Designing a minibinder against a SUKH-4 immunity protein

The target is a SUKH-4 immunity protein from Streptosporangiaceae: MSPPDIAHHRGLVARWMRDPACVTWCSALDVAQAARCFGADPGAGVPMTFTDAEFEHYDEGRECVVIGSLDGWTLAIEPNGGEARSSGVLAALSRGGRALSLYWNGPVHVELNYAVQGRFVAEVPRSPVADWPAAIRDVVAPHLSGMTFPPDDRWRTDAFTLAARLSGTQLTDRWLETEHLRFVI

The starting binder is: MKYKGLEYEVVREEYSDSEYDLIKVSVFLKNKEGKIVGRQEAFVVRYRDGEEEVVKIDGIRISKLYGEIELTEEDIEYFKKVLEKVAKEE

The two are predicted to dock like this:
Amino acid sequence: MSPPDIAHHRGLVARWMRDPACVTWCSALDVAQAARCFGADPGAGVPMTFTDAEFEHYDEGRECVVIGSLDGWTLAIEPNGGEARSSGVLAALSRGGRALSLYWNGPVHVELNYAVQGRFVAEVPRSPVADWPAAIRDVVAPHLSGMTFPPDDRWRTDAFTLAARLSGTQLTDRWLETEHLRFVI
Amino acid sequence: MKYKGLEYEVVREEYSDSEYDLIKVSVFLKNKEGKIVGRQEAFVVRYRDGEEEVVKIDGIRISKLYGEIELTEEDIEYFKKVLEKVAKEE
């Protein structure tokens, strides 16, 4: 029987997070500051749900990020994007705190990126925890209970759970059904 | 392409690196104005040792941005078969 938060994130991923995207948890920046790190105009946000931003991208080719507040952190989701994979972008998002991004395009192209206090720390592709760089492995060690990071799509749901534990946040259906600010990038 | 009057487009993409080939097949459903209102995709991963993994996304995701369409289980199964067929083609 999976721990409740692992089961929660498995369901969330199945309902919302199958198409390629990059999700970033940012501890210290607000929405406007995060938008600037993505190269967006922080005054040009448009209210939009994540799903509608996805379809805007499919229809018009629009590169964008949807940013909102989540349990005291700032959450950014790039539909079909990956700007927060960049060491410079994620480092900027980590100023004053921490930032973690989870990127995927299909079942095997998955990576977890981590930055602290303006410095990019690690990029972790889909791999066993034993193979992760020590800098991120030491940070995440207290949060790994019940997670195996298997060599299949469950690696990504474990990564979502890990991000939730590390940040003290929980992404929900309600958050995803709510309009947040979409920024063109 | 059309199915029961519903216009759709199929896109097949292939990506390769040292560890695998990834085939991504997407179906885009369009309304009368040509806007994309639905999407489904499948993946085929081909590893260097010849093993394959096929990953399908159940159901078709529908947009509220440009209006909604309704699909029956029969319609959804039709698009799953389209994805499977195109994913297997070279």

All structures and effects on binding described here come from computation, not from experiment.

Design 1. The starting binder is the first template, the best design so far, and receives Y20→S in strand 3 + R61→H in a loop. It has no reliable placement on the target, so neither old residue has assignable contacts. Against the template, the predicted binding advantage goes to the template. The variant cannot be placed either, leaving no contacts to explain the loss.

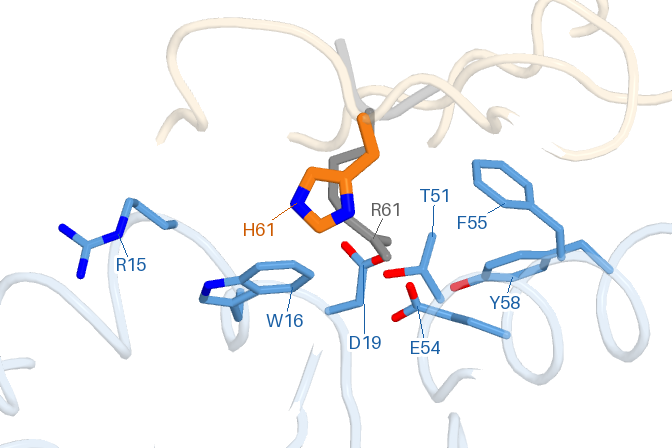
Binder mutation R61→H, with the old side chain in gray, the new one in orange, and target residues including W16, T51 and E54 in blue. These views use one predicted model apiece and draw its polar contacts as dashes; some don't hold up in repeat predictions, and the text doesn't count them.

Design 2. G38→L + A42→L + R61→E enlarges two small residues in binder strand 4 and reverses a loop charge, all without known target partners. The combination appears detrimental to predicted binding. The binder's position stays uncertain, and the three effects cannot be separated.

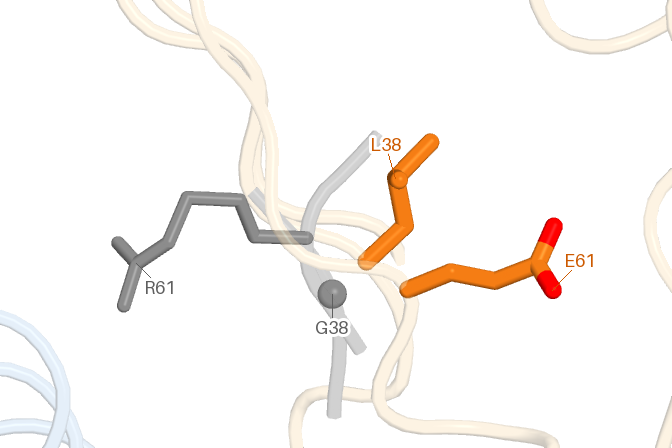
R61→E and G38→L, with the old binder laid onto the new pose and no target residue near enough to draw.

Design 3. R61→Y + K64→R changes two basic loop residues of the unplaced template, making one aromatic and keeping the other positive. If this pair is applied, binding is expected to go down. No dependable complex emerges to suggest why.

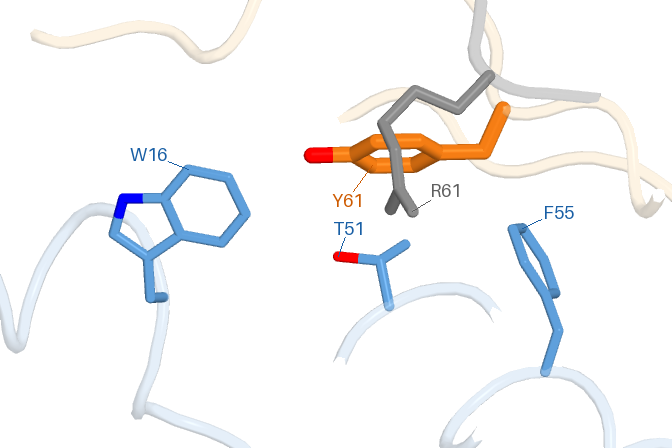
R61→Y near target W16, T51 and F55, with the old binder laid onto the new pose.

Design 4. F28→I + I36→L + R61→N removes a ring from binder strand 3, reshapes one loop side chain and neutralizes another. Their original contacts are undefined. In computed binding, the template has the advantage over this variant, whose interface is just as unresolved.

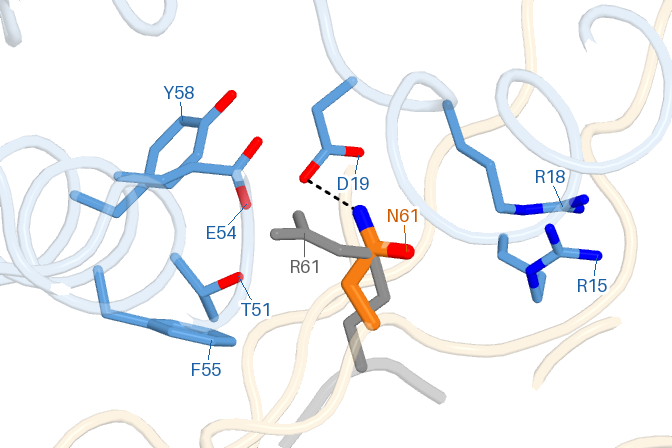
R61→N, with target residues including R15, T51, E54 and F55.

Design 5. R39→K in strand 4 + L65→P in a loop again alters binder residues with no established partners. The pair appears harmful to modelled binding. Proline restricts the backbone and removes its amide hydrogen, but without a trustworthy pose we cannot tell whether that matters here.

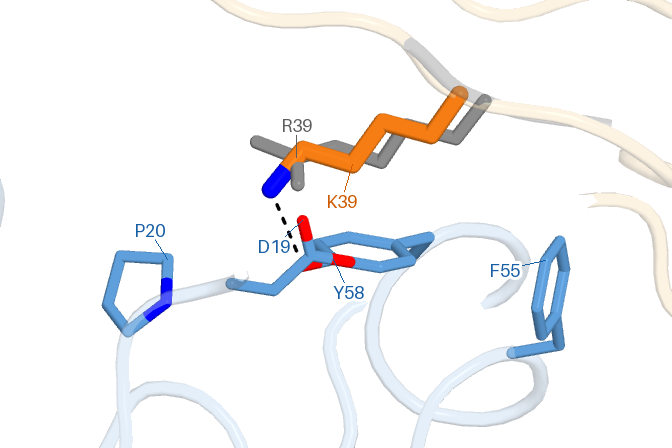
R39→K, with target D19, P20, F55 and Y58.

Design 6. K35→M + R39→F replaces positive residues in a binder loop and strand 4, neither with defined contacts, by hydrophobic ones. With these mutations, binding is predicted to fall. The added hydrophobic surface does not settle the binder onto a site.

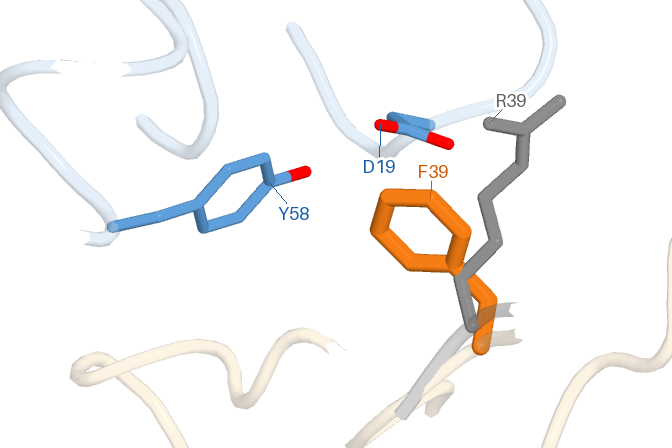
R39→F near target D19 and Y58, with the old binder superimposed on the new pose.

Design 7. K35→R + R61→H keeps one binder loop charge and largely removes another, at positions whose partners are unknown. Compared for predicted binding, the template comes out ahead. Placement remains doubtful, and although histidine at 61 has now been in two losing designs, it is alone in neither.

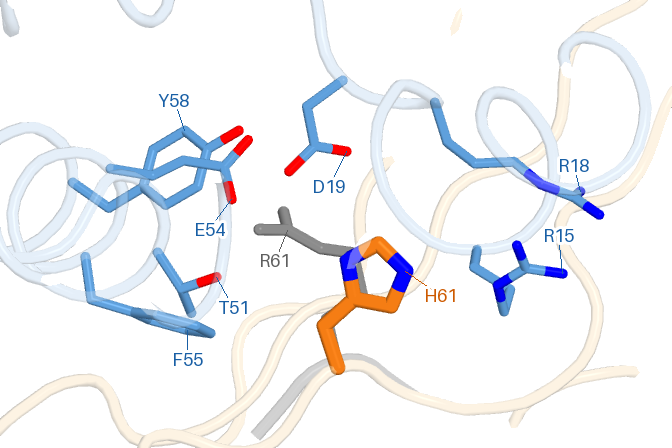
R61→H, with target residues including R18, T51, E54 and F55.

Design 8. K35→W + S63→N puts a bulky ring and an amide into binder loops, where the old residues have no assignable contacts. The change appears unfavorable for computed binding. There is no credible interface from which to read a cause.

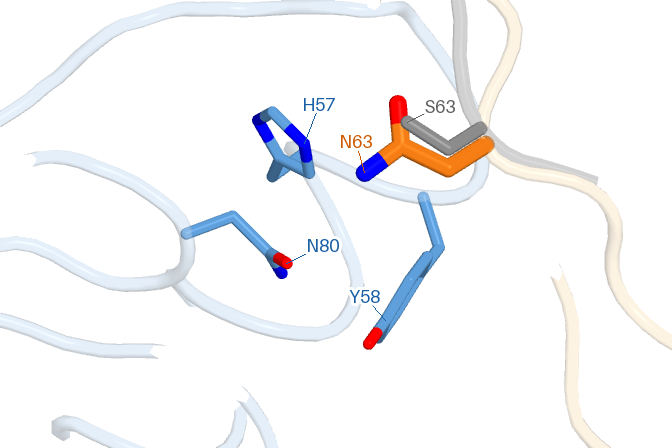
S63→N near target H57, Y58 and N80, with the old binder laid onto the new pose.

Design 9. L22→I + L65→P replaces two binder leucines, in strand 3 and a loop, both without known target neighbors. If both are made, binding is expected to drop. The pose is still unreliable. Both designs with proline at 65 lose, though each carries another mutation.

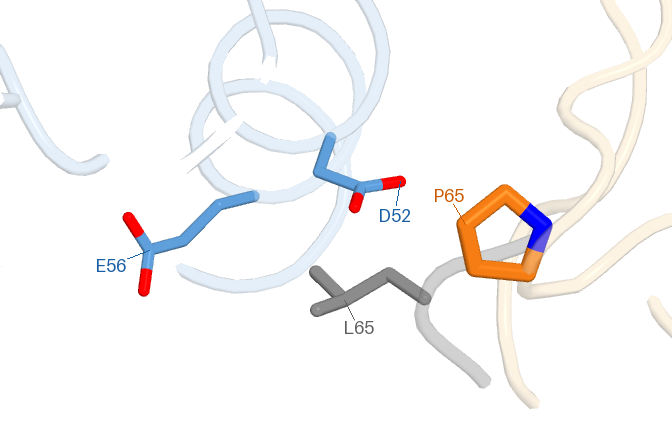
L65→P, with target D52 and E56.

Design 10. K24→D + R61→F reverses a charge in binder strand 3 and makes a loop arginine aromatic. Neither old residue can be located against the target. The predicted binding comparison favors the template, which remains the starting binder. The variant also lacks a convincing placement, so the reason is open.

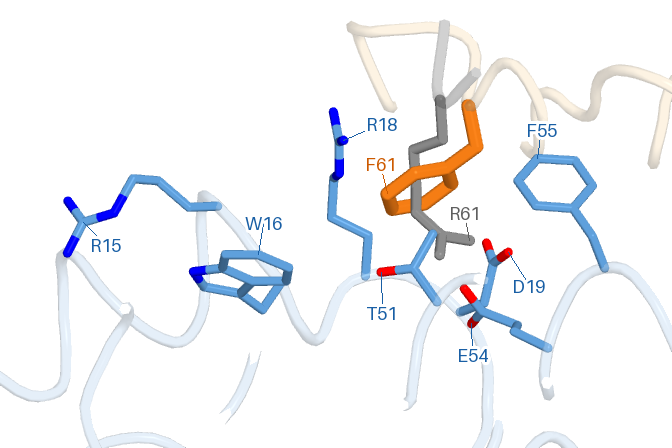
R61→F, with target residues including W16, T51, E54 and F55.

Design 11. F43→Q + K56→F + L65→K changes binder strand 4, strand 5 and a loop, where the old contacts are likewise undefined. The set appears strongly beneficial to predicted binding, and this design becomes the template. The binder now has a defined pose: its F56 lies against target R18, its Q43 grazes the same arginine, and the backbone of its K65 hydrogen-bonds to target D52. Plausibly, a ring suits R18 better than a repelling lysine does, while lysine at 65 suits the acidic target helix bearing D52. No single mutation can be given the credit.

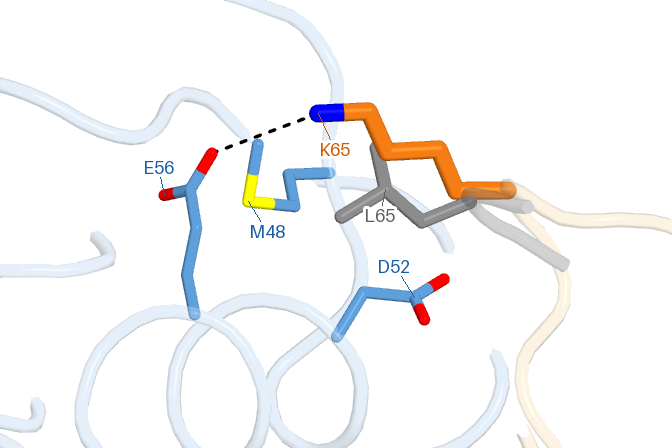
L65→K near target M48, D52 and E56, with the old binder superimposed on the new pose.

Design 12. E19→Y + R48→K alters two binder loop residues. E19 rests against target V108, while R48 has no lasting target contact. With this pair applied, binding is predicted to go up, and both mutations join the template. Neither new side chain touches the target steadily. Elsewhere, binder D58 gains packing with target R15 and binder R61 a hydrogen bond to target T51, while binder K64 leaves target E179. The benefit may be indirect, or may reflect removing a charge from beside a hydrophobic valine.

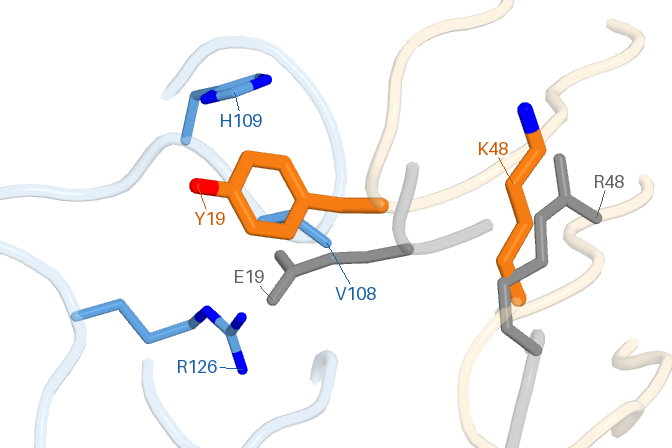
E19→Y and R48→K, with target V108, H109 and R126.

Design 13. D17→L + F56→M + R61→I changes binder strand 2, strand 5 and a loop. D17 has no steady partner and F56 lies against target R18. R61 packs against target W16, hydrogen-bonds to T51 and forms a salt bridge with E54. In predicted binding, the template holds a large advantage over the variant, which no longer has a reliable pose. Isoleucine can make neither of arginine's polar interactions, a likely cause, although the other mutations may contribute.

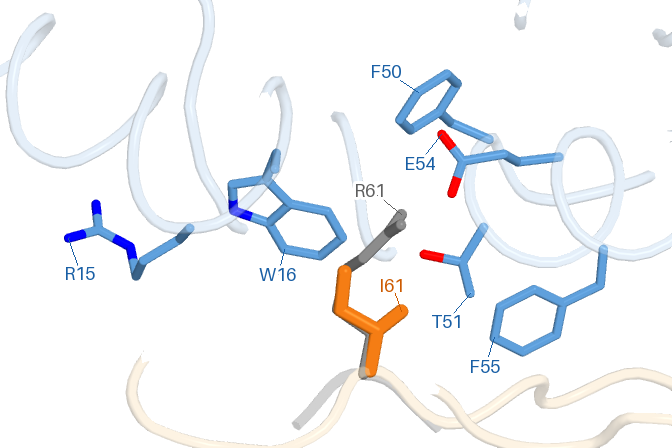
R61→I near target residues including W16, T51 and E54, with the variant laid onto the earlier design's pose.

Design 14. Y19→E + D58→K acts on two binder loops. Y19 has no persistent contact, and D58 sits against target R15. The pair appears severely detrimental to modelled binding and is dropped. The pose shifts: E19 forms a salt bridge with target R126, and K58 meets target R18. Binder I36 and R61 lose their hydrogen bonds to target D59 and T51, respectively, and binder K64 loses its packing with target T49. A lysine near the target's R15 and R18 may push the binder out of position, at a cost that the new salt bridge does not repay.

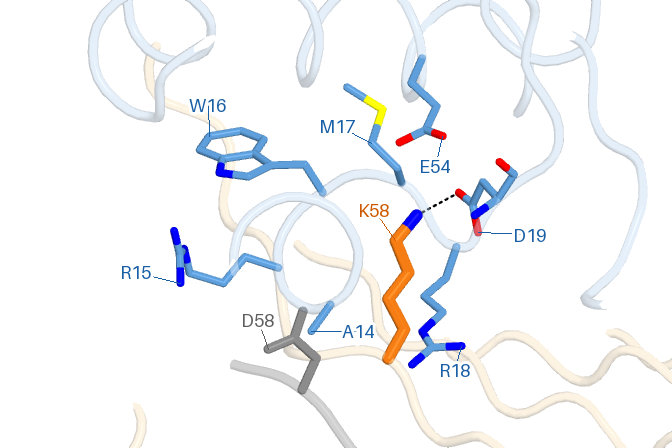
D58→K, with target residues including R15, W16, R18 and D19.

Design 15. V45→I + S63→G enlarges a residue in binder strand 4 and removes a loop side chain. V45 has no steady contact, whereas S63 hydrogen-bonds to target D52 and packs against target F55. If these mutations are applied, binding is expected to rise, and this design becomes the template. I45 reaches target P107, while G63 only brushes target T51, D52 and F55. Its binder neighbors gain contacts: R61 packs against target T51, K65 against target M48, and Y66 hydrogen-bonds to target E56. Isoleucine probably fills a gap, and glycine may let the loop settle closer, but their shares are unknown.

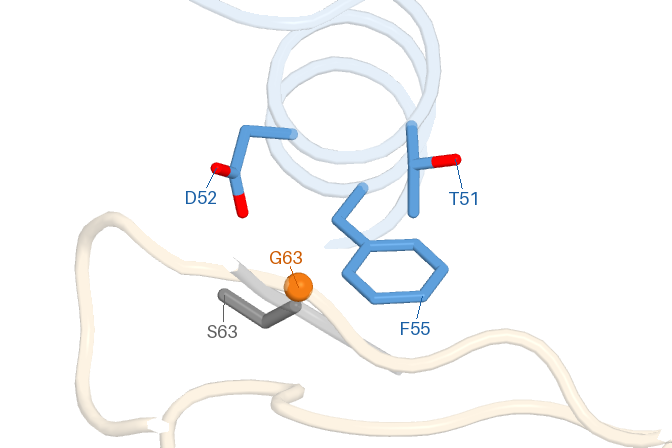
S63→G, with target T51, D52 and F55.

Design 16. I45→H + I62→V changes the binder strand residue resting on target P107 and shortens a loop residue that skims target T51 and F55. Set against this variant, the template has the advantage in computed binding. V62 keeps the same light contacts, but H45 leaves P107 and only grazes target D153. Packing of binder Y20 with target H109 and of binder R61 with target T51 is also lost. A polar histidine probably matches the proline ring less well than isoleucine does.

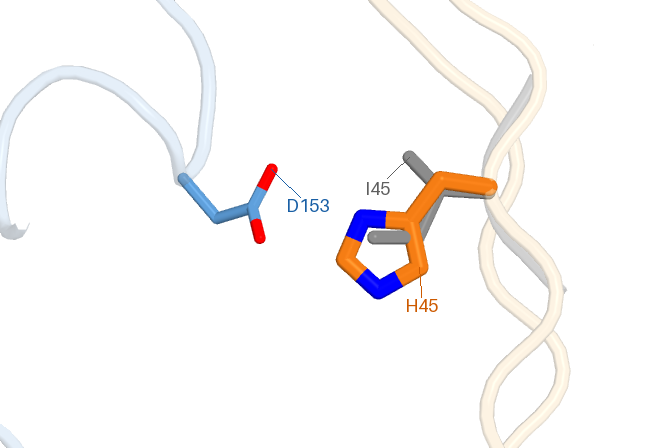
I45→H near target D153, with the old binder laid onto the new pose.

Design 17. Y47→R + F56→I replaces aromatic residues in binder strands 4 and 5. Y47 covers target P107 and V108 and hydrogen-bonds to the backbone of target D153, while F56 lies against target R18. The pair appears detrimental to predicted binding and is not kept. I56 still packs against R18, but R47 gives up the tyrosine's contacts and sits near the positive target R126. Lost packing and charge repulsion at 47 are the likelier explanation, though losing the ring at 56 may also matter.

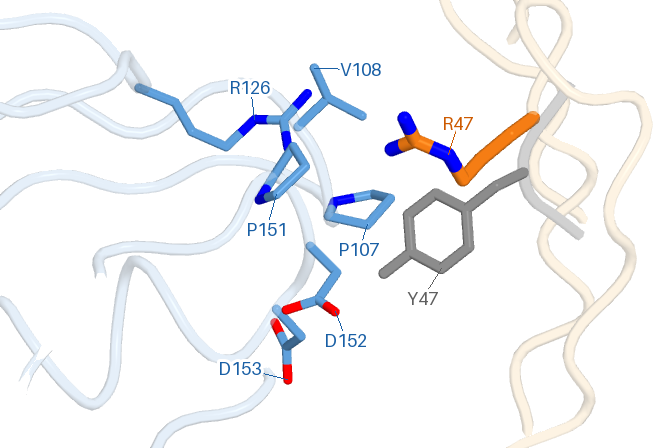
Y47→R, with target residues including P107, V108, R126 and D153.

The best binder overall is design 15, carrying E19→Y + F43→Q + V45→I + R48→K + K56→F + S63→G + L65→K. Its predicted binding is far better than the starting binder's, and its interface is modelled with confidence.

Its sequence is: MKYKGLEYEVVREEYSDSYYDLIKVSVFLKNKEGKIVGRQEAQVIRYKDGEEEVVFIDGIRIGKKYGEIELTEEDIEYFKKVLEKVAKEE

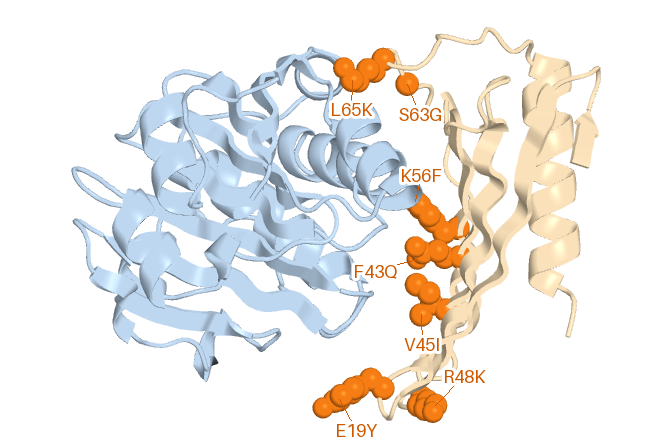
The whole final complex, with the target in pale blue, the binder in pale orange and side chains that differ from the start as orange spheres.

The predictions favor a binder that engages three parts of this target. Along the acidic target helix from F50 to E60, they favor positive and hydrogen-bonding side chains. Binder R61 pairs with target E54 and also contacts T51 and W16, binder K35 pairs with target E60, and binder Y66 bonds to target E56. The backbones of binder K64 and K65 bond to target D52, next to a small G63. Binder F28, I36 and R39 supply packing over the target's aromatic patch of F55 and Y58.

At the target loop spanning P107, V108 and H109, the predictions favor hydrophobic and aromatic side chains: binder I45 and the tyrosines at 19, 20 and 47, with binder D17 hydrogen-bonding to H109. At target R18 and D19, they favor a nonpolar group such as binder F56 against the arginine, and positive binder K24 and R39 beside the aspartate.

The predictions argue against replacing binder R61, putting a polar residue at 45, or placing positive charge at 47 or 58, near target arginines. Proline at 65 and acid at 24 also appear only in losing designs. Because every design changes several residues together, each of these preferences is an inference from combined mutations and modelled contacts.